A tyrosine on one helix of the target, close to an arginine and a run of leucines, offered a binder both a ring to lean on and a hydroxyl to hydrogen bond with. The target was an SOS response transcriptional repressor (a RecA-mediated autopeptidase) from Clostridium perfringens, and the starting binder was an 86-residue, three-helix miniprotein.

Target sequence: MNIGKNIRRIRKSKGLTIRDLSKKSEVSQGYISDLENERETRPSLDVLGKLANALEVPITNFLEVEIYDELPLANNYRDALIGLTNYINYVTRKNNCELNDIDSEEIVELIESIVLTKIKFYKKKKG

Starting binder: SSSILELLVEKVDERLEKIAEELKKEGLSDEEVDKVLAIMIAQAADVIEFYIASRSGRPNEALVERADKSISRNMRELDKILRDSQ

All structures and outcomes here were computed, and none was measured in an experiment.

That tyrosine was the target's Y77. Binder helices 1 and 2 lay over a hydrophobic surface that included target L81, I88, I107, I111 and V115, with charged residues around its rim. Each step made several changes to the binder and was compared with the incumbent, the best design up to that point.

## Step 1: Tryptophan at 48

E17W, I48W, R58Y and R66N together were disfavored by the calculation. Binder I48 had sat among target I88, I107 and I111, while the other three positions contributed little contact. The variant could not be placed reliably, so its contacts were unknown. An indole may have been too bulky for the space an isoleucine had filled.

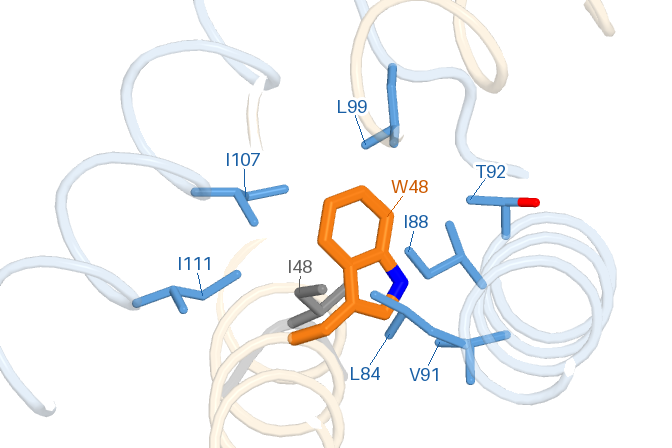
I48W near target I88, I107 and I111, with the variant laid onto the earlier pose (old side chain gray, new one orange, target residues blue). These views use one predicted model apiece and draw its polar contacts as dashes; only those that persist from model to model count as bonds in the text.

## Step 2: Leucine swaps and a lysine

The calculation favored L5A, R15K, L28F and L78F, and this variant became the incumbent. Binder A5 kept target I88 but gave up T85 and N89, and K15 preserved the salt bridge to target E112. On helix 3, F78 traded target K118 for I119 and Y122, plausibly better company for an aromatic ring, while F28 only grazed target K126. The binder also shifted, so no single change could be credited.

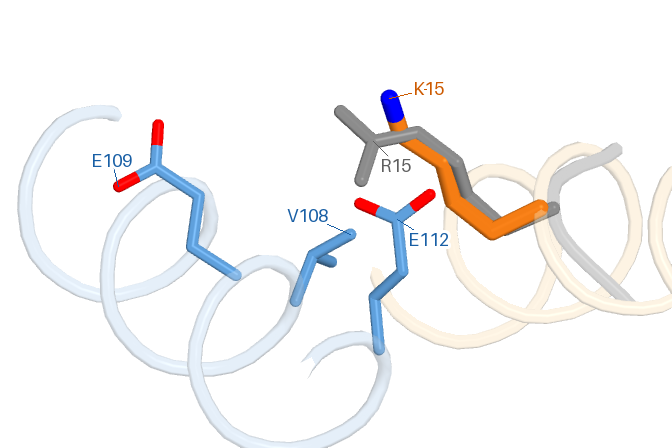
R15K beside target V108, E109 and E112.

## Step 3: Methionines on helix 2

D34M, L37V, I48M and R73H were strongly disfavored. Binder M34 lost the aspartate's hydrogen bond to the backbone of target Y77. V37 and M48 kept their predecessors' partners, and position 73 stayed clear of the target. The missing hydrogen bond or a poorer fit for flexible methionine at 48 may have mattered, but the contacts hardly explained so large a drop.

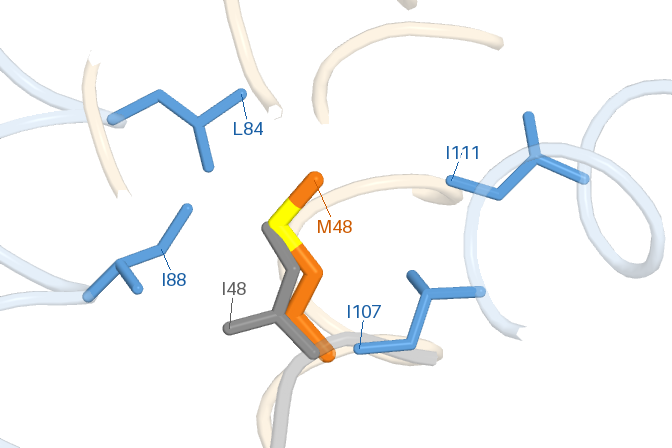
I48M among target L84, I88, I107 and I111, with the old binder laid onto the new pose.

## Step 4: Positions 5, 8, 36 and 49

With A5G, L8M, V36T and E49F, the calculation came down heavily against the variant, and no dependable binding mode emerged. Binder A5 and L8 had both rested on target I88, and E49 had hydrogen bonded to target Y87. Glycine tends to loosen a helix and phenylalanine cannot make that bond, so either could have contributed.

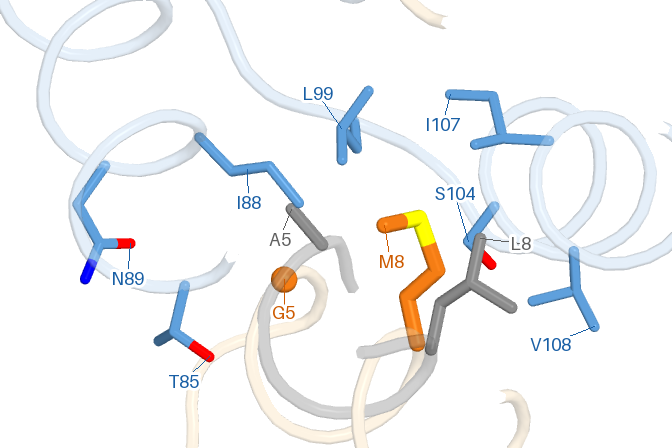
L8M and A5G near target I88, S104 and I107.

## Step 5: Glutamine at 48

The combination of E17A, E22S, I48Q and E49D was also strongly disfavored, with its position on the target left uncertain. Binder E17 and E22 had made little or no contact, which pointed toward helix 2. Q48 put a polar amide where isoleucine had met target I88 and I107, and the shorter D49 may not have reached target Y87.

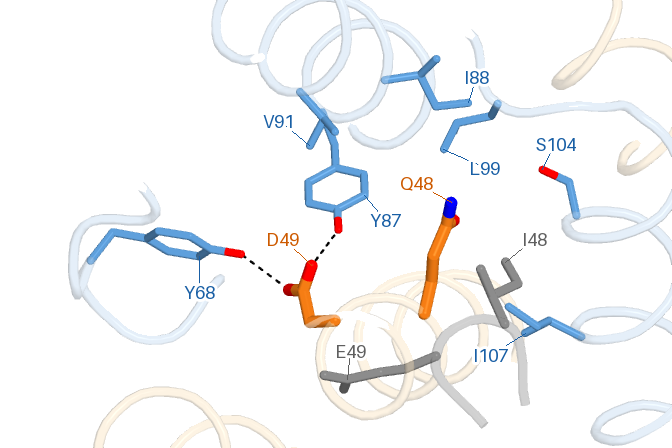
I48Q and E49D near target Y87, I88, V91 and I107.

## Step 6: Valine at 41 and changes on helix 3

I41V, R66F, L82Q and S85N were favored by the calculation and carried forward. Binder V41 still met target Y77, A80 and L84, though no longer L81. F66 found target I59, whereas Q82 and N85 had no lasting partners. The binder resettled, adding contacts from its I19, L23 and F28 to target I119, K123 and Y122, respectively. A smaller residue at 41 may have allowed that seating, but it was not tested alone.

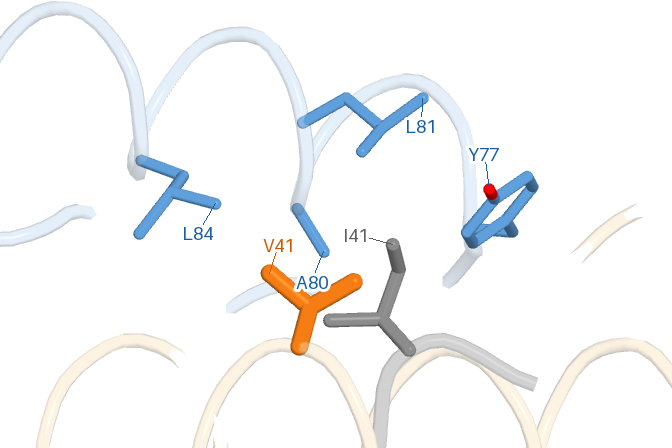
I41V against target Y77, A80, L81 and L84.

## Step 7: Positions 4, 38 and 48

I4P, A38I and I48V gave a new incumbent, favored over the previous one. Binder I38 reached target L73 and N76, where alanine had only skimmed the surface. V48 kept target I88 but let go of I107 and I111, and P4, in the first turn of its helix where proline is usually tolerated, drew back from target L99. Filling space at 38 while trimming 48 may have improved the overall fit.

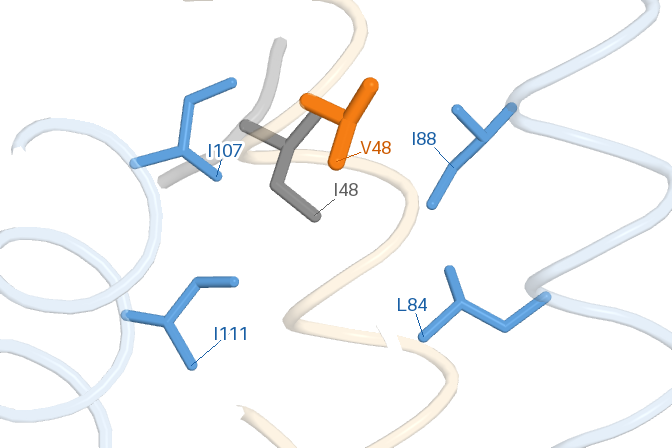
I48V with target L84, I88, I107 and I111.

## Step 8: Arginine at 51

The calculation disfavored Y51R, D68Q, S72E and R76E. Only position 51 touched the target, making it the likeliest cause. Binder Y51 had hydrogen bonded to target D103 and E106 while lying against I107. Arginine formed a salt bridge with E106 and kept I107, but lost D103 as the binder moved. Charge pairing apparently did not replace a rigid ring with a well-placed hydroxyl.

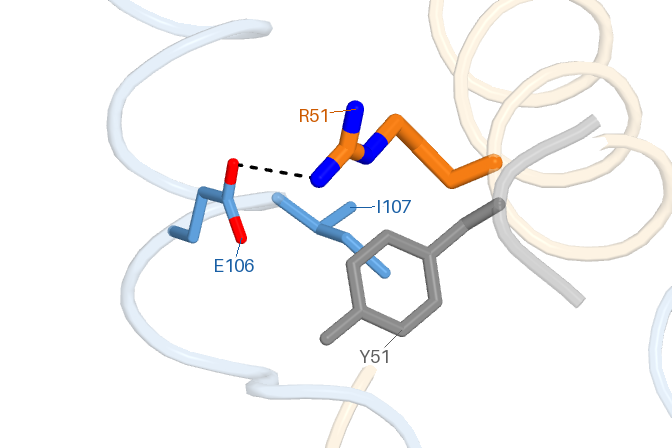
Y51R beside target E106 and I107, with the old binder laid onto the new pose.

## Step 9: Aspartate at 8

L8D, E26D, R58K and F66I fell far behind the incumbent. Binder L8 had bridged target I88, S104 and I107, and D8 held none of them, consistent with the cost of burying a carboxylate. The binder shifted, and its D13 lost the hydrogen bond to target Y77. D26 retained the salt bridge to target K123, K58 picked up target N95, and position 66 had no steady partner before or after.

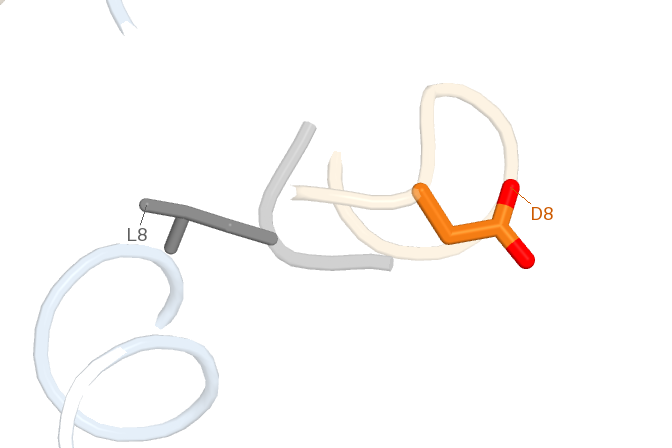
L8D, with the old binder laid onto the new pose and no target residue near enough to be drawn.

## Step 10: Acidic positions

D13P, E17R, E26K and E32A were heavily disfavored, and the modelled complex was too uncertain to read. All four original residues had formed salt bridges: binder D13 and E17 with target R78, E26 with target K123, and E32 with target K126. Two changes removed a charge and two reversed one, probably inviting repulsion. Proline at 13 also risked kinking helix 1 and could not supply the hydrogen bond to target Y77.

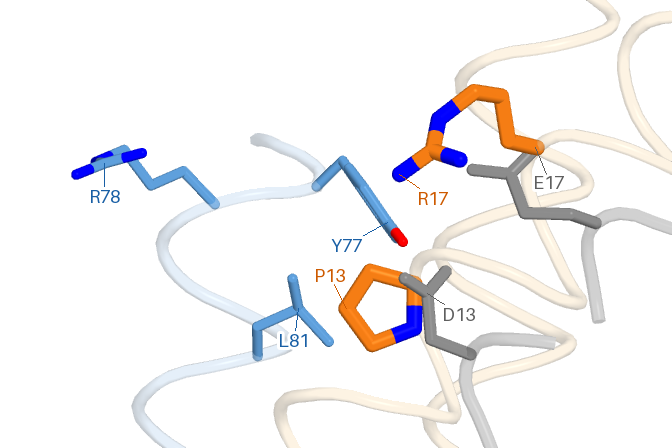
D13P and E17R beside target Y77, R78 and L81.

## Step 11: Methionine at 44

The calculation strongly disfavored F28T, A44M, K69Y and N74Y. Binder M44 met target I111 as alanine had, but the binder moved and its M40 lost target K118 and Y122. The longer side chain may have propped helix 2 away from the surface. T28 also loosened the contact with target K126, while Y74 reached target L71 and Y69 found no partner.

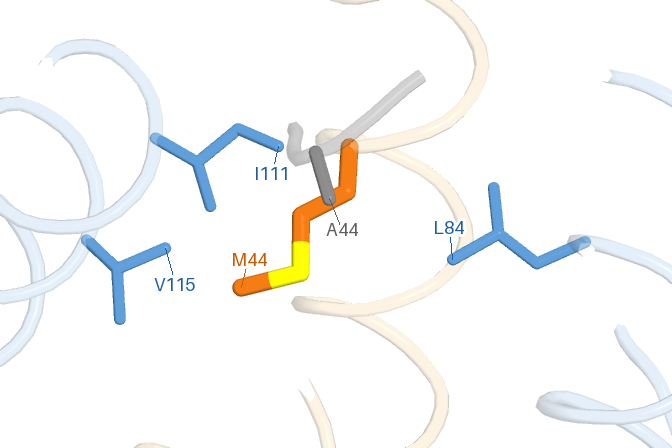
A44M near target L84, I111 and V115.

## Step 12: Positions 8, 16, 37 and 61

For L8E, L16F, L37P and E61Q the verdict was strongly unfavorable, with no trustworthy placement. Binder L16 and L37 had both leaned on target Y77, and E61 had been out of contact. A larger ring at 16, a proline within helix 2 and a charge at 8 facing target I88 and I107 were all plausible liabilities.

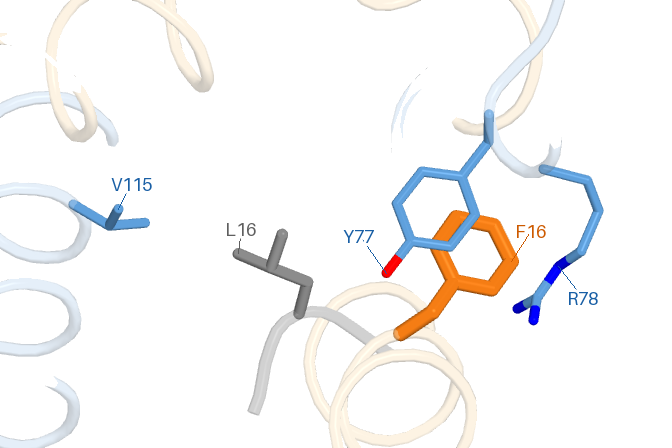
L16F near target Y77, R78 and V115, with the variant laid onto the earlier pose.

## Step 13: Positions 5, 15, 28 and 45

A5P, K15E, F28L and A45R were disfavored by a wide margin. The clearest difference was at binder 15, where a salt bridge to target E112 became two neighboring negative charges. L28 lost target K126, as did binder E32. P5 added target N89 and R45 stayed against target Y87, so any harm from those two was not evident in their contacts.

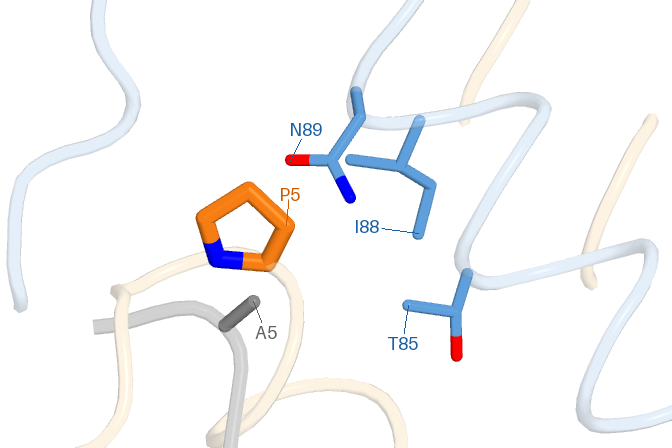
A5P beside target T85, I88 and N89.

## Step 14: Larger side chains at 6, 9 and 45

E6Y, V9L, E26A and A45V left the variant strongly disfavored and without a reliable orientation. Binder V9 had nestled among target L81, L84 and T85, and A45 against target Y87, so added bulk may have crowded either site. A26 could not form the salt bridge to target K123, while E6 had only brushed target T85.

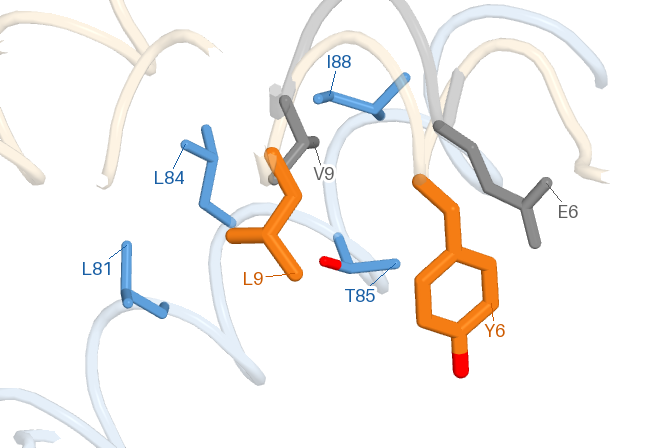
V9L and E6Y near target L81, L84, T85 and I88.

## Step 15: Polar residues at 45 and 47

The calculation went strongly against K15E, A45D, V47N and E77Q. Binder N47 exchanged hydrophobic contacts with target L110 and I111 for a hydrogen bond to the backbone of I107, and D45 moved from target Y87 to L84. Q77 bonded to the backbone of target D69, but the repositioned binder lost its salt bridges to target E112 and R78. The new polar contacts seemed poor compensation.

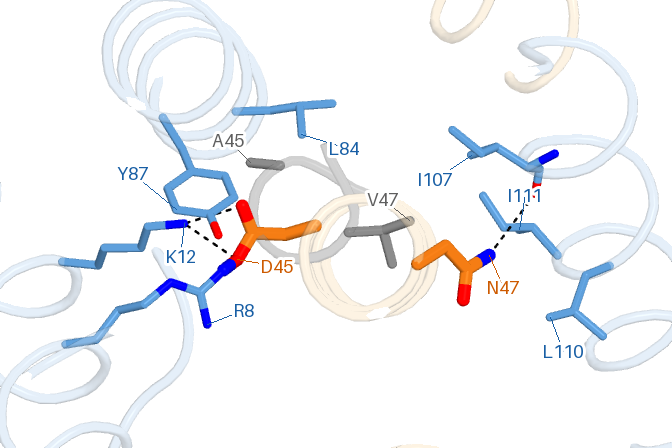
V47N and A45D near target L84, Y87, I107, L110 and I111.

## Step 16: Charges at 43 and 49

E6F, Q43E, E49R and E77D were neither favored nor disfavored, so the incumbent stayed. Binder R49 still hydrogen bonded to target Y87, suggesting that this position did not require a negative charge. E43 gained a salt bridge to target K118 but lost I114, possibly an even trade. F6 and D77 remained peripheral.

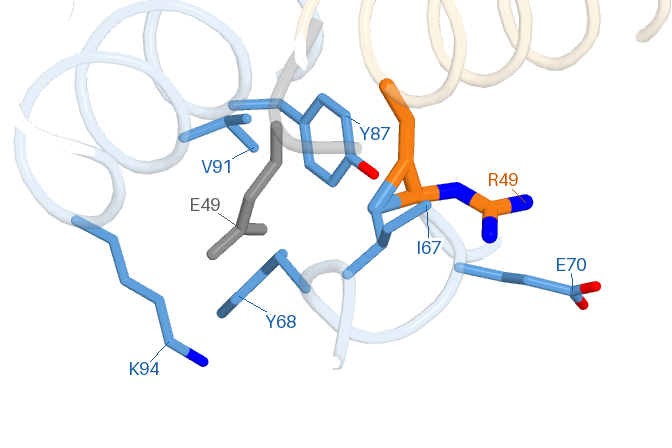
E49R near target Y87, V91 and K94.

## Step 17: Leucine at 52

K11R, I52L and N60D left the calculation essentially indifferent and were not kept. Binder R11 lay on target V108 as lysine had, and D60 stayed off the target. L52 retained target V91, C97 and L99 while swapping N95 for T92, so this patch appeared to accept either aliphatic shape.

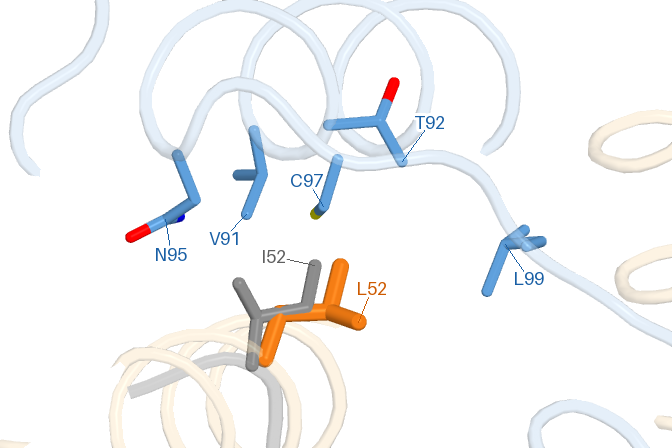
I52L among target V91, T92, N95, C97 and L99.

## Step 18: Positions 8, 44, 49 and 50

L8Y, A44D, E49K and F50Y were sharply disfavored. Binder D44 placed a carboxylate against target I111, probably a costly mismatch. Y8 lost target I107, Y50 lost target L45, and K49 gave up the hydrogen bond to target Y87 for one to the backbone of D69. The binder shifted, breaking both salt bridges to target R78.

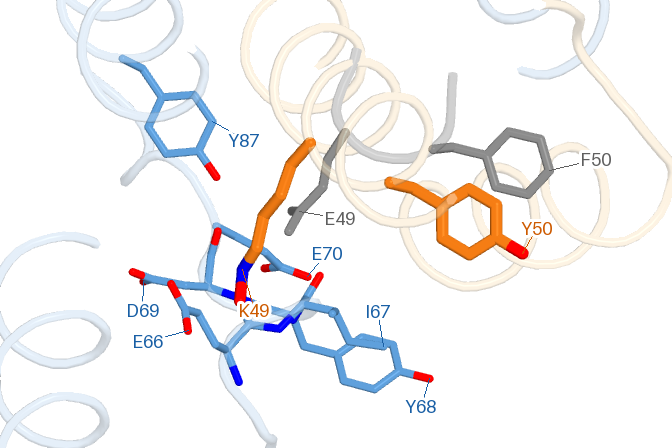
E49K and F50Y near target I67, Y68, D69 and Y87, with the old binder laid onto the new pose.

## Step 19: Phenylalanine at 8

L8F, K11R and N60D were disfavored by the calculation. The latter two had been part of the neutral step 17, making L8F the main suspect. Binder F8 kept leucine's partners and added target L99, V108 and I111, yet the binder moved, its M40 leaving target Y122 and its F50 leaving target L45. The ring may have gained local contacts at the expense of the wider fit.

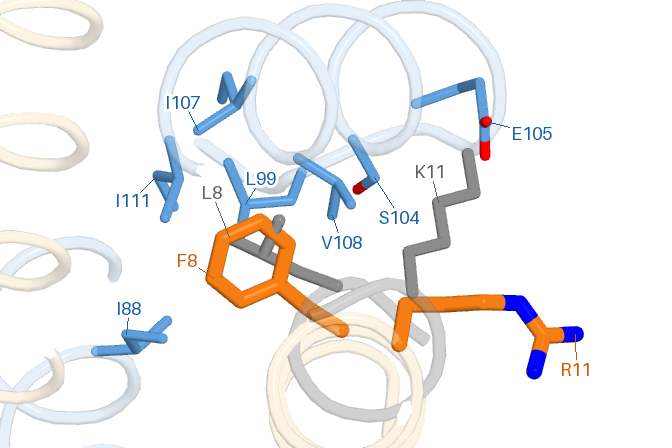
L8F and K11R near target I88, L99, I107, V108 and I111.

## The resulting design

The best design was the incumbent from step 7, combining the changes of steps 2, 6 and 7. The calculation favored it strongly over the start, and its interface was predicted with confidence.

Final binder: SSSPAELLVEKVDEKLEKIAEELKKEGFSDEEVDKVLIIMVAQAADVVEFYIASRSGRPNEALVEFADKSISRNMREFDKIQRDNQ

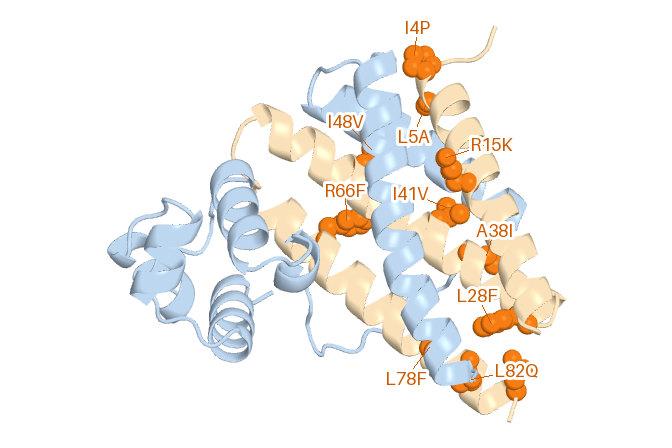
The final complex, with the target pale blue, the binder pale orange and side chains that differ from the start as orange spheres.

## What the target wanted

Because the changes came in groups, these preferences are inferences. The predictions favored a hydrophobic core of modest side chains: binder L8 and V48 at target I88, V9 and V41 at target L84, A44 and V47 at target I111, and A45 at target Y87. Binder L16 and L37 flanked target Y77, with I38 nearby at target L73 and N76. Position 52 accepted isoleucine or leucine, and F78 suited target Y122.

Around the rim, the predictions favored matched polar partners: acids at binder 13 and 17 for target R78, acids at 26 and 32 for target K123 and K126, and a base at 15 for target E112. They also favored tyrosine at 51 for target D103 and E106, and a long polar residue at 49 able to hydrogen bond to target Y87.

The predictions argued against charged or polar groups at binder 8, 44, 45, 47 and 48, reversed charges at the salt bridges, and prolines in mid-helix. Extra bulk at 8, 44 and 48 appeared only in disfavored variants, even when it touched more of the target.